The binder covers a helical face of a bacterial hemerythrin domain-containing protein. Two stretches distant in sequence form this surface, which is rich in glutamate and broken by a histidine, a few arginines and serines, and some small hydrophobic patches. The binder is an antibody Fv, with a heavy chain (HC) and a light chain (LC), numbered sequentially along each chain rather than by an antibody scheme. All structures and outcomes here are computed predictions; none is measured.

Target sequence: MPTKTPSKNVPANSSRSNSAPDAIELLESDHREVEALFEKFESARNDATKRKIAEDVCNALAVHAQVEEEIFYPACREAGVDSDLMNEAAVEHASAKELIAQILGGSGDEMWEAKVIVLSEQIEHHVEEEEGEMFVKARKAGLDSAKLGQRMAARKAELQASVATSPSKPAASPRATKAK

Starting Fv: VH: QVQLQQSDAELVKPGASVKISCKASGYASFAIRFHWVKQKPEQGLEWIGYIFPFTGNTKYNEKFKGKATLTADKSSSTAYMQLNSLTSEDSAVYFCKMLKGYYWGQGTTLTVSS VL: DIVMTQSQKFMSTSLGNRVSVTCKASQNEKGRRAWFQQKPGQSPKTLIYSASNQASGVPDRFTGSGSGTDFTLTINNVQSEDLAEYFCQQKHSGPRTFGGGTKLEIK

In silico complex, binder last:
């Protein structure tokens, strides 16, 4: 039985290269990374540091959500995973994307820190529902697939590269380009 | 940052009820779940449940359904836990906590004694 | 419910030593776990979240590790202020559950 515990705190995927993560392991690893970013946000004291962490977690969430919507959720629906769970997850994604957009676009917004805290609570709830229900049913349907995971990892890498080549933060420009 | 202030220690008789409060101060505190934890010295920590004041949604550890009732007043950022039909087994320190345990209240000691 | 077992209720060590507090889950909980420290008369305090991520303000000498059902809190270079009880927790499935605790003492 393969070990399915990817390293989540270090960008050292190669430390576990004996077996590539399956689709669900990849998503769970992303969830741990996002949780760590939210904890760093809460503990940071400096507004500039907090703002950088907020951008990092929002970008990570945007990439994660897009991989789920393009690849994982359609695979779940095709395999007959509970359509109510899939619909709820889609609504939660829409809500999170709206907050992400407000956080990334909100120069001068006095409420930006509060929005990050609200986002963190929404994501924690979303992750609990995914890992506690959706992923359980997805495993029963065989969606803990290495092949599906390889497709998702490739797409994640493409999206991460797109974010990295977007205008990041033009320090002197008031017309900052938003990440997707 | 968030600070959690709990109500004072309680000494009560068996069969009574008690209501413990936890007031949060800080930004967005009404949008964060309040969790409750019971601690007895020899039995460690037990998660009771949470309330999400923004929606009113609750989740309970099955062991505490019927024993504990969680409510909140989001306008004052205060969560409440009512414990009913008290017995000596309910004597414990009760904590509220938020944000994965980064913020804990100071604890409320409940003593149920005849 | 996932049962969290800390088989060592007490551990003794000397200042400067390395100690490992272990915790075993009754089923795989996929890294949804934390470690808390509780000094006498105080509320618990988060040390490690999400299996291995150190909370803010926690000395670097506290690390979390492990996989599957087994995970470990390691305290390097034990200091006198590390005298406390240590609890593991999971929030992967069912109600959140805690280990029974491990009290660390210095000889």
């Amino acid at each position: 039985m393969p070990t399915k515990t990817p390293s989540k705190n270090v960008p050292a995927n190669s430390s576990r290269s004996n077996s590539a993560p399956d689709a669900i392991e990849l998503l769970e690893s992303d969830h741990r990374e996002v949780e760590a970013l939210f904890e760093k946000f809460e503990s940071a004291r400096n507004d500039a540091t907090k703002r950088k962490i907020a951008e990092d977690v929002c970008n990570a969430l945007a990439v994660h959500a897009q991989v789920e919507e393009e690849i994982f959720y359609p695979a779940c629906r095709e395999a007959g995973v509970d359509s109510d769970l899939m619909n709820e997850a889609a609504v939660e994604h829409a809500s999170a994307k709206e907050l992400i957009a407000q956080i990334l676009g909100g120069s001068g917004d006095e409420m930006w820190e509060a929005k990050v805290i609200v986002l963190s609570e929404q994501i924690e709830h979303h992750v609990e529902e995914e890992e506690g229900e959706m992923f359980v049913k997805a495993r029963k349907a065989g969606l803990d697939s290495a092949k599906l995971g390889q497709r998702m990892a490739a797409r994640k890498a493409e999206l991460q590269a797109s974010v990295a080549t977007s205008p990041s933060k033009p320090a002197a420009s008031p017309r900052a380009t938003k990440a997707k | 940052q968030v600070q959690l202030q709990q109500s004072d220690a309680e000494l009560v008789k068996p069969g009574a009820s008690v209501k413990i409060s936890c007031k949060a101060s800080g930004y967005a505190s009404f949008a964060i779940r309040f969790h409750w934890v019971k601690q007895k010295p020899e039995q460690g920590l037990e998660w009771i449940g949470y309330i999400f004041p923004f929606t009113g949604n609750t989740k309970y550890n099955e062991k505490f359904k019927g024993k504990a009732t969680l409510t909140a007043d989001k306008s004052s950022s205060t969560a409440y836990m009512q414990l009913n039909s008290l017995t000596s087994e309910d004597s414990a320190v009760y904590f509220c906590k938020m944000l994965k345990g980064y913020y804990w209240g100071q604890g409320t000691t409940l003593t149920v004694s005849s | 419910d996932i049962v969290m077992t800390q088989s060592q209720k007490f551990m003794s060590t000397s200042l400067g030593n390395r100690v490992s507090v272990t915790c075993k889950a009754s089923q795989n909980e996929k890294g949804r776990r934390a470690w808390f420290q509780q000094k006498p008369g105080q509320s618990p305090k988060t040390l490690i979240y999400s299996a291995s991520n150190q909370a803010s303000g926690v000395p670097d000498r506290f690390t979390g590790s492990g996989s599957g059902t087994d995970f470990t809190l390691t305290i390097n270079n034990v200091q006198s202020e590390d005298l406390a009880e240590y609890f593991c927790q999971q929030k992967h499935s069912g109600p959140r559950t805690f280990g029974g605790g491990t009290k660390l003492e210095i000889k």

Each mutant is built on the incumbent, the best design so far, and compared with it. The starting Fv is the first incumbent, and it has no reliably predicted position on the target.

## Mutant 1: HC 100, LC 49 and LC 91

HC Lys100 to Asn in CDR-H3, LC Tyr49 to His in the framework and LC Lys91 to Asn in CDR-L3 together underperform in silico. Neither Fv docks convincingly, so contacts cannot explain the difference. Losing two positive charges may be unhelpful against an acidic surface, but no single mutation can be blamed. The starting design stays.

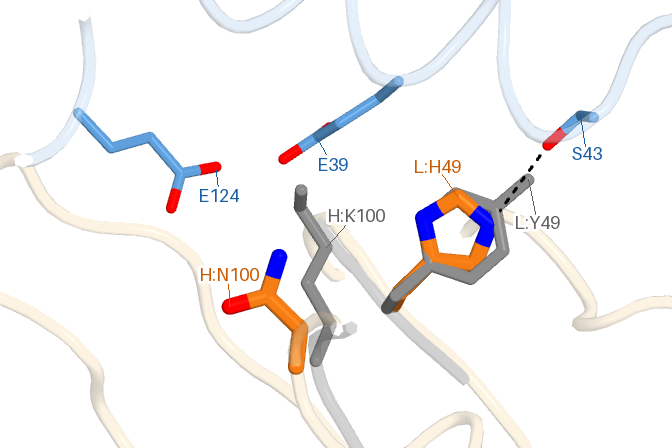
LC Tyr49 to His and HC Lys100 to Asn near target Glu39, Ser43 and Glu124, with the old binder laid onto the new pose, old side chains gray, new ones orange and target residues blue. Here and below, any dashes link polar atoms that lie close in one sampled model; the text goes by what most predictions agree on, which may be fewer bonds.

## Mutant 2: HC 102

HC Tyr102 to Arg, in CDR-H3, is predicted to bind better. With tyrosine the placement of the Fv is uncertain; with arginine a pose emerges in which the new side chain forms salt bridges to target Glu39 and Glu42. A long, positively charged side chain suits these neighbouring carboxylates and plausibly anchors the loop. This mutant becomes the incumbent.

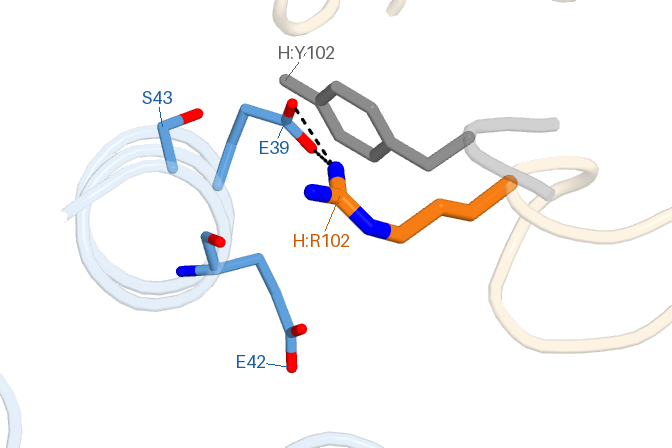
HC Tyr102 to Arg, with target Glu39, Glu42 and Ser43.

## Mutant 3: HC 100

Made alone, HC Lys100 to Asn in CDR-H3 outperforms the incumbent in silico and is carried forward. Both side chains rest against target Glu124, so the contacts offer no clear explanation. The lysine has no salt bridge to give up, and a compact polar residue may simply fit more comfortably. The same mutation is part of mutant 1, a reminder that a combination says little about each member, especially on a different background.

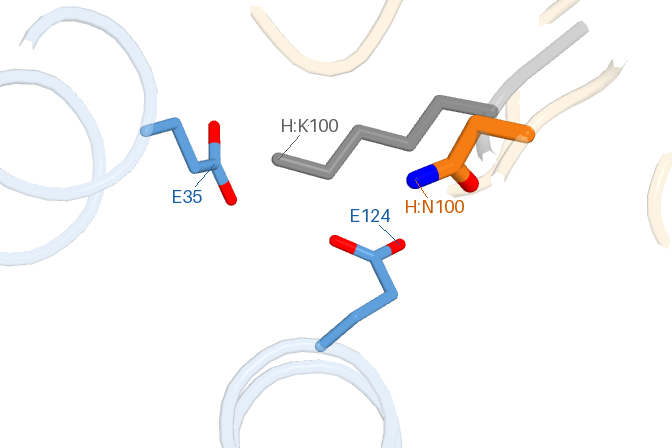
HC Lys100 to Asn, with target Glu35 and Glu124.

## Mutant 4: HC 50

With HC Tyr50 to Thr in CDR-H2, predicted binding is far worse. The tyrosine hydrogen-bonds to target His125, whereas threonine makes no lasting contact. It also carries a hydroxyl, but is probably too short to reach. The effect spreads to the other chain, where LC Arg32 loses its packing against target Arg32 and LC Ser56 leaves target Ser43. HC Tyr50 stays.

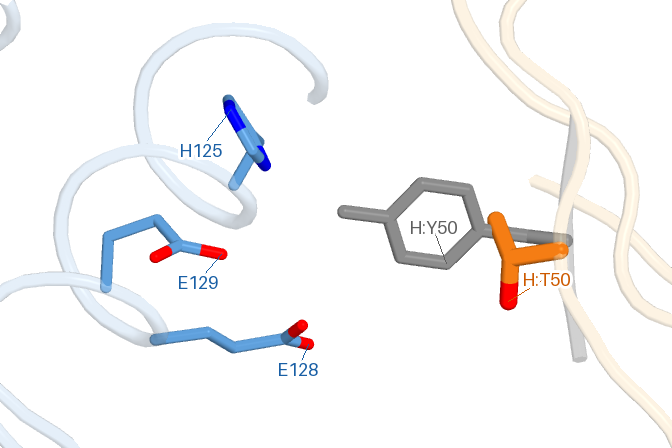
HC Tyr50 to Thr, with target His125, Glu128 and Glu129.

## Mutant 5: HC 29, HC 33 and LC 30

This mutant combines HC Ser29 to Thr and HC Arg33 to Glu in CDR-H1 with LC Lys30 to Gly in CDR-L1, and it underperforms in silico by a wide margin. It can no longer be placed reliably. In the incumbent, HC Arg33 lies against target Glu121 and His125 and forms salt bridges with Glu121 and Glu128. HC Ser29 has no consistent partner, and LC Lys30 sits near the similarly charged target Arg139. Reversing the charge at HC 33 is the natural suspect, though this mutant does not isolate it. All three are dropped.

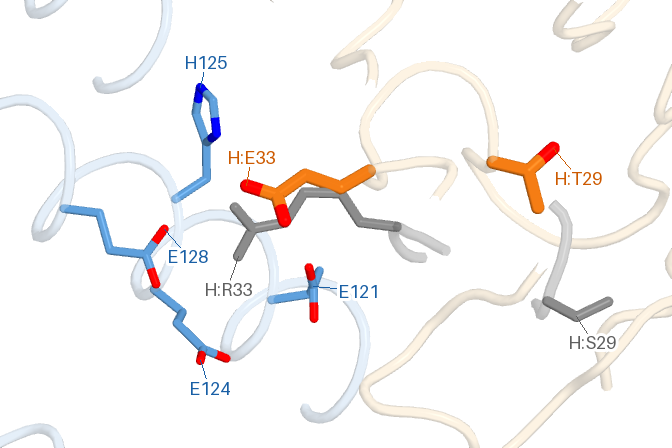
HC Arg33 to Glu and HC Ser29 to Thr, with target Glu121, Glu124, His125 and Glu128.

## Mutant 6: LC 32

LC Arg32 to Asn, in CDR-L1, is predicted to bind much worse. The binder's arginine might look like a liability, since it lies against another positive residue, the target's own Arg32. But it also forms salt bridges with target Glu35 and Glu124, and arginines can stack when nearby carboxylates offset their charge. Asparagine has neither the reach nor the charge for this, and the Fv loses its defined pose. The arginine is retained.

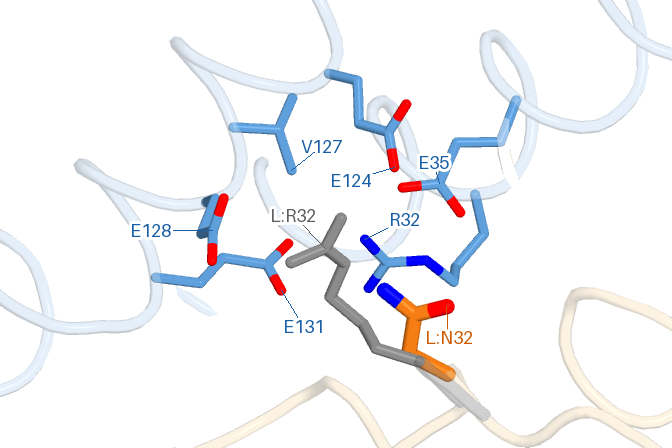
LC Arg32 to Asn, with target Arg32, Glu35, Glu124 and Glu131.

## Mutant 7: HC 50, HC 52 and HC 102

A large drop in predicted binding follows HC Tyr50 to Met and HC Phe52 to Met in CDR-H2, made with HC Arg102 to Asn in CDR-H3. In the incumbent the two aromatics meet target His125, the tyrosine through a hydrogen bond and the phenylalanine through packing, while HC Arg102 pairs with target Glu42. Methionine offers no ring or hydroxyl, and asparagine no charge. No dependable pose remains, and the loss cannot be divided among the mutations. The incumbent stands.

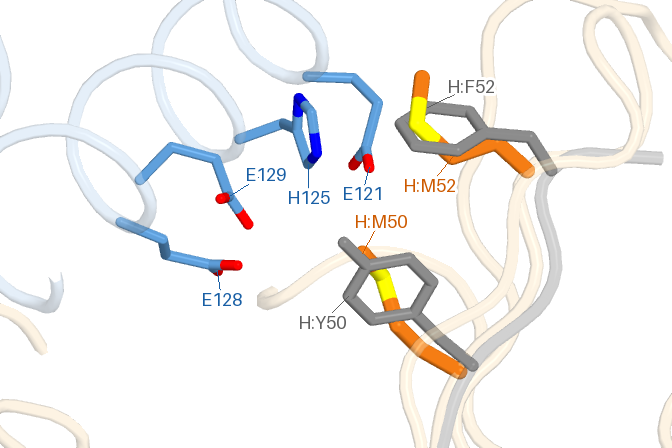
HC Phe52 to Met and HC Tyr50 to Met near target Glu121, His125, Glu128 and Glu129, with the mutant laid onto the earlier design's pose.

## Mutant 8: LC 32, LC 56 and LC 92

LC Arg32 to Ser in CDR-L1, LC Ser56 to Asn in CDR-L2 and LC His92 to Tyr in CDR-L3 give a mutant that strongly underperforms in silico. Serine at LC 32 only grazes target Arg32 and gives up the salt bridges to Glu35 and Glu124. Asparagine at LC 56 loosens the contact with target Ser43. There are gains too: LC Tyr92 settles against target Glu131, which the histidine only brushes, and HC Asn100 acquires a hydrogen bond to target Glu124. Given mutant 6, the missing arginine probably outweighs them. Nothing is kept.

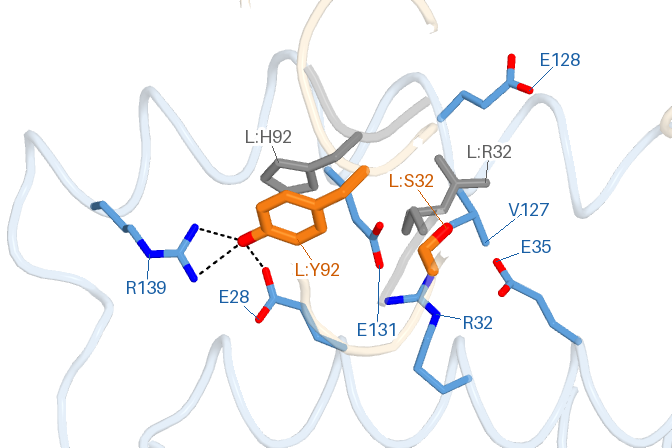
LC Arg32 to Ser and LC His92 to Tyr, with target Arg32, Glu35 and Glu131.

## Mutant 9: HC 52

HC Phe52 to Tyr, in CDR-H2, is predicted to bind far worse. The phenylalanine sits against target His125; the tyrosine loses that contact and only skims target Gln122, while LC Ser56 also parts from target Ser43. The two side chains differ by just a hydroxyl, which suggests that the ring's position leaves little room for an extra polar group. Phenylalanine stays.

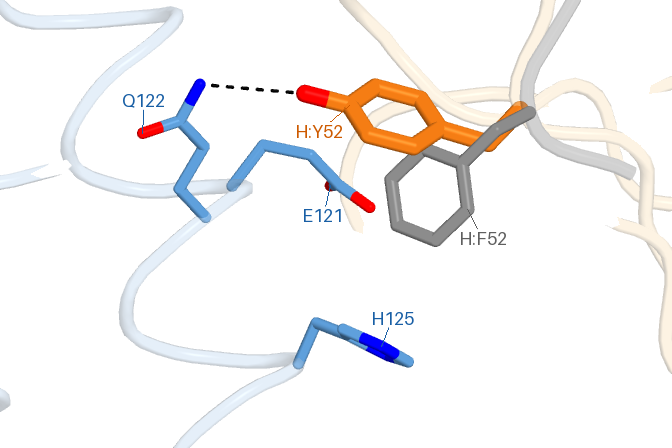
HC Phe52 to Tyr, with target Glu121, Gln122 and His125.

## Mutant 10: HC 33

On its own, HC Arg33 to Glu in CDR-H1 underperforms in silico. The glutamate still lies against target His125 and hydrogen-bonds to it, but the former salt-bridge partners, Glu121 and Glu128, now face a charge like their own. The Fv shifts, plausibly in response. HC Tyr27 picks up target Met111 and Val118, HC Ala31 moves from target Val118 to Gln122, and packing is lost between HC Arg102 and target Glu42 and between LC Arg32 and target Arg32. The mutation is discarded. Its penalty is smaller than that of mutant 5, so the other mutations there probably contribute.

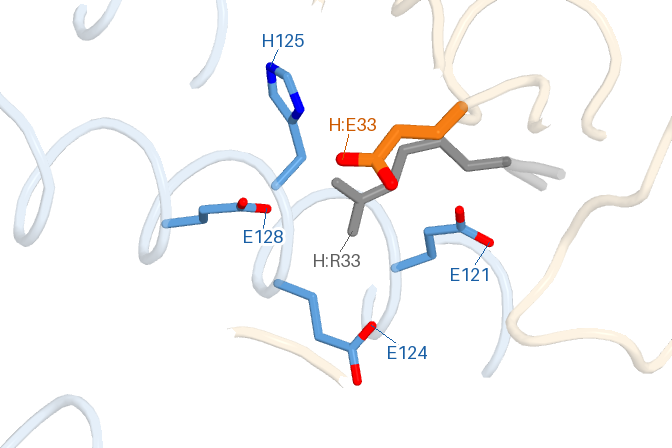
HC Arg33 to Glu, with target Glu121, Glu124, His125 and Glu128.

## Mutant 11: LC 96

Predicted binding is worse after LC Arg96 to Leu in CDR-L3. The arginine forms a salt bridge with target Glu128, whereas leucine finds no stable partner, and the contact of LC Ser56 with target Ser43 also disappears. Although HC Arg33 reaches Glu128 as well, the LC contribution does not appear redundant. LC Arg96 remains.

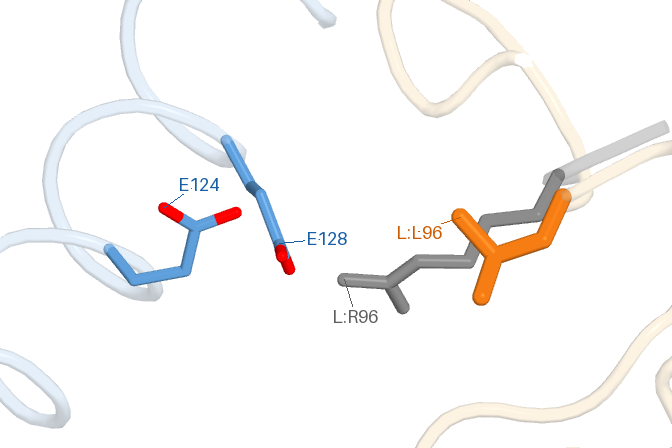
LC Arg96 to Leu, with target Glu124 and Glu128.

## Mutant 12: HC 33, LC 30 and LC 91

Combining HC Arg33 to Glu in CDR-H1, LC Lys30 to Gly in CDR-L1 and LC Lys91 to Tyr in CDR-L3 makes the Fv underperform badly in silico, with no trustworthy pose. Besides the charge reversal beside target Glu121 and Glu128, it removes the lysine at LC 91 that pairs with target Glu124. Any relief from taking LC Lys30 away from target Arg139 is evidently insufficient. The accumulated loss of positive charge is a likely cause, and the incumbent is unchanged.

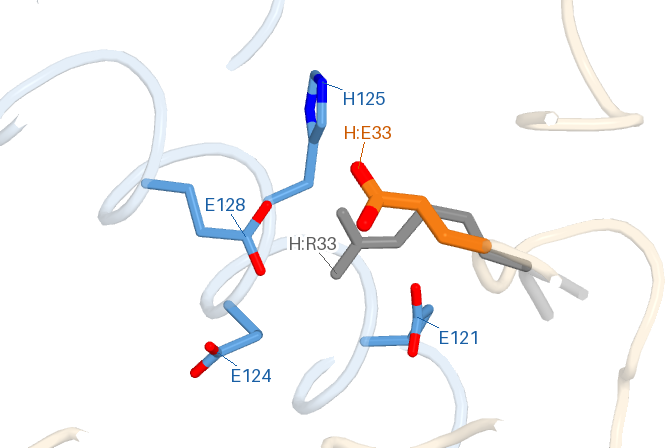
HC Arg33 to Glu near target Glu121, Glu124, His125 and Glu128, with the mutant laid onto the earlier design's pose.

## Mutant 13: HC 33, LC 30 and LC 32

Here HC Arg33 to Glu in CDR-H1 accompanies LC Lys30 to Asn and LC Arg32 to Lys in CDR-L1, and the mutant is predicted to bind worse. It adopts another pose. HC Glu33 makes a backbone hydrogen bond with target Glu121 and both touches and hydrogen-bonds to His125, but its charge still opposes Glu121 and Glu128. LC Asn30 has no regular contact. LC Lys32 keeps the positive charge yet merely brushes target Glu35, without the arginine's salt bridges. That could reflect lysine's different geometry or the altered pose. None is carried forward.

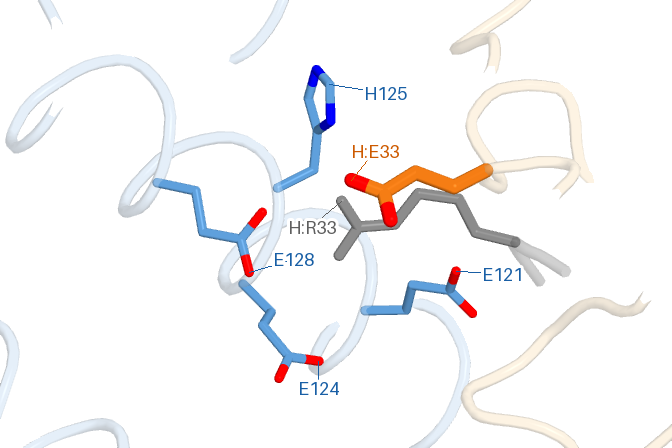
HC Arg33 to Glu, with target Glu121, Glu124, His125 and Glu128.

## Mutant 14: HC 27, HC 100 and LC 30

HC Tyr27 to Ala in CDR-H1, HC Asn100 to Lys in CDR-H3 and LC Lys30 to Ala in CDR-L1 are jointly predicted to bind much worse. HC 27 loses a faint contact with target Ala114, and HC 100 rests on target Glu124 as before. LC 30 trades its proximity to target Arg139 for glancing contacts with target Glu28 and Arg32. These small changes do not account for so large a drop. Undoing mutant 3 probably plays a part, and the incumbent holds.

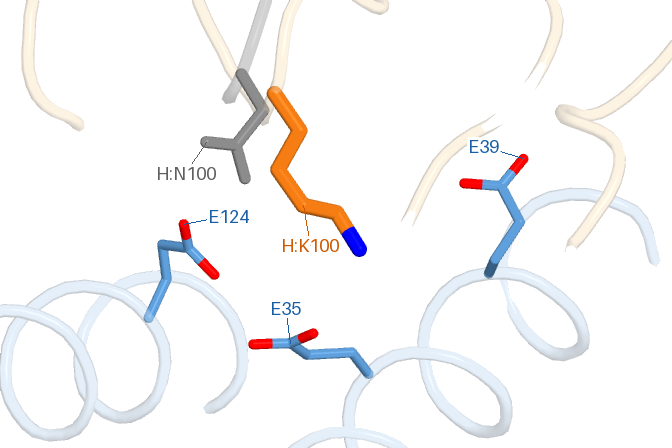
HC Asn100 to Lys, with target Glu35, Glu39 and Glu124.

## Mutant 15: HC 99

HC Leu99 to Thr, in CDR-H3, underperforms severely in silico. Leucine makes a hydrophobic contact with target Ile117. Threonine instead touches and hydrogen-bonds to target Glu42, with the Fv in a different pose. A short, branched side chain probably cannot cover Ile117, and the new hydrogen bond does not appear to compensate. Threonine is not adopted.

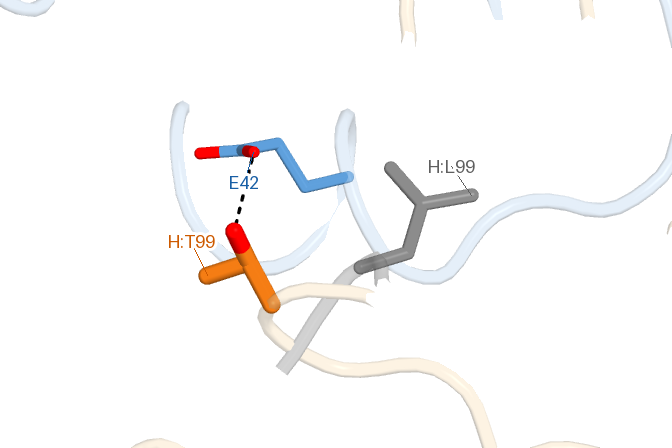
HC Leu99 to Thr beside target Glu42, with the old binder laid onto the new pose.

## Mutant 16: HC 33, HC 59 and LC 51

The Fv is predicted to bind far worse with HC Arg33 to Lys in CDR-H1, HC Lys59 to His in CDR-H2 and LC Ala51 to Ser in CDR-L2, and its placement becomes uncertain. Lysine preserves the charge at HC 33 but lacks the flat guanidinium group that can span target Glu121 and Glu128. Histidine, shorter and mostly neutral, is a poor substitute in the salt bridge from HC 59 to target Glu129. LC Ala51 has no persistent contact to lose. Either HC mutation could be responsible, and all three are set aside.

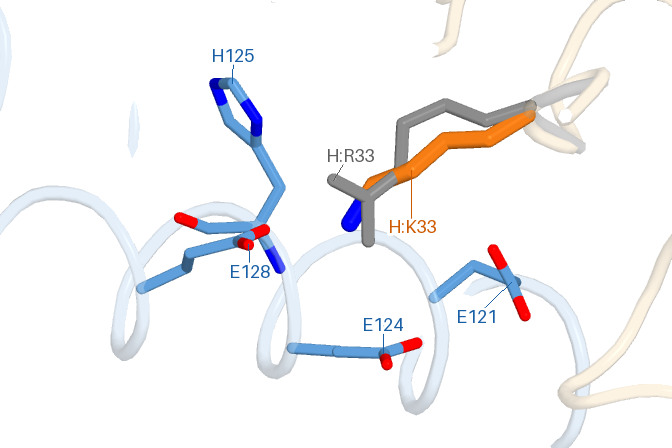
HC Arg33 to Lys, with target Glu121, Glu124, His125 and Glu128.

## Mutant 17: HC 32, HC 54 and HC 99

HC Ile32 to Leu in CDR-H1, HC Phe54 to Leu in CDR-H2 and HC Leu99 to Arg in CDR-H3 together outperform the incumbent in silico, and all are kept. HC Arg99 preserves the leucine's contact with target Ile117 while adding salt bridges to Glu42 and Glu121 and a hydrogen bond to Ser120. Arginine suits such a spot, having a long aliphatic stem and a charged tip. HC Leu32 keeps the isoleucine's contact with target Glu121 and also reaches Ile117. Neither residue at HC 54 engages the target consistently.

Nearby, HC Arg33 gains a backbone hydrogen bond with target Glu121 and a salt bridge to Glu124, and HC Tyr50 now lies against target His125. In exchange, HC Ala31 leaves target Val118 and LC Arg32 releases target Glu124. HC Arg99 looks like the main contributor, but it is not tested alone.

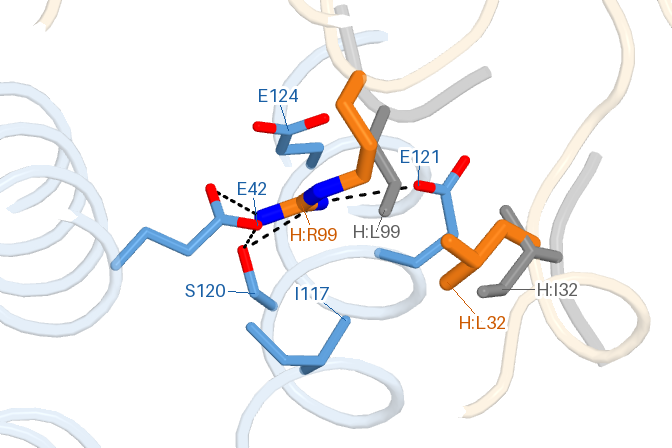
HC Leu99 to Arg and HC Ile32 to Leu, with target Glu42, Ile117, Ser120, Glu121 and Glu124.

## The resulting design

Mutant 17 is the best design overall. It is predicted to bind far better than the start, with moderate confidence in the modelled interface. It carries HC Ile32 to Leu, Phe54 to Leu, Leu99 to Arg, Lys100 to Asn and Tyr102 to Arg, and its LC is unchanged.

Final Fv: VH: QVQLQQSDAELVKPGASVKISCKASGYASFALRFHWVKQKPEQGLEWIGYIFPLTGNTKYNEKFKGKATLTADKSSSTAYMQLNSLTSEDSAVYFCKMRNGRYWGQGTTLTVSS VL: DIVMTQSQKFMSTSLGNRVSVTCKASQNEKGRRAWFQQKPGQSPKTLIYSASNQASGVPDRFTGSGSGTDFTLTINNVQSEDLAEYFCQQKHSGPRTFGGGTKLEIK

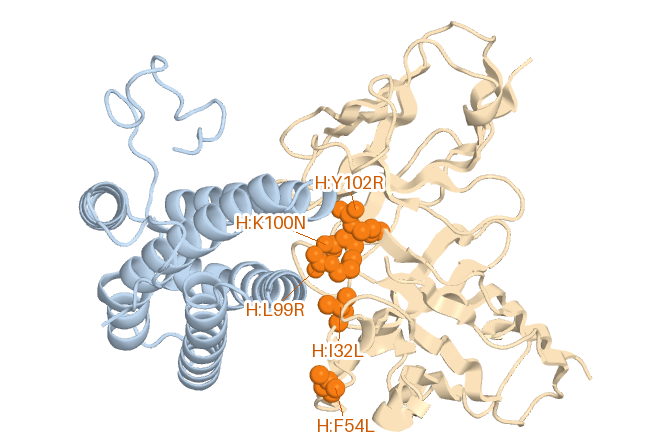
The whole final complex, with the target pale blue, the binder pale orange and the side chains that differ from the start as orange spheres.

## What this target wants

The predictions favor long, positively charged side chains, chiefly arginine, placed where they can pair with the target's glutamates. HC Arg33 engages Glu121, Glu124 and Glu128, HC Arg99 links Glu42 and Glu121, and HC Arg102 also holds Glu42. LC Arg32 ends up paired with Glu35 and Glu131, LC Arg96 with Glu128, and HC Lys59 with Glu129. Charge is not favored everywhere: at HC 100, asparagine does better than lysine and hydrogen-bonds to target Glu124 in the final model.

Around target His125, the predictions favor tyrosine at HC 50 and phenylalanine at HC 52. Target Ile117 appears to want aliphatic cover, supplied by HC Leu32 and the stem of HC Arg99. At the edges, HC Tyr27 rests on target Glu113 and Ala114, and LC Tyr49 on target Glu39.

The models argue against an acid at HC 33, short side chains at HC 50, HC 99 or LC 32, leucine at LC 96 and an added hydroxyl at HC 52. Lysine should not be assumed to replace arginine, although those swaps are only seen in combinations. Nor is a nearby like charge reason enough to mutate: LC Arg32 is favored despite target Arg32, and no combination that removes LC Lys30 from beside target Arg139 improves predicted binding.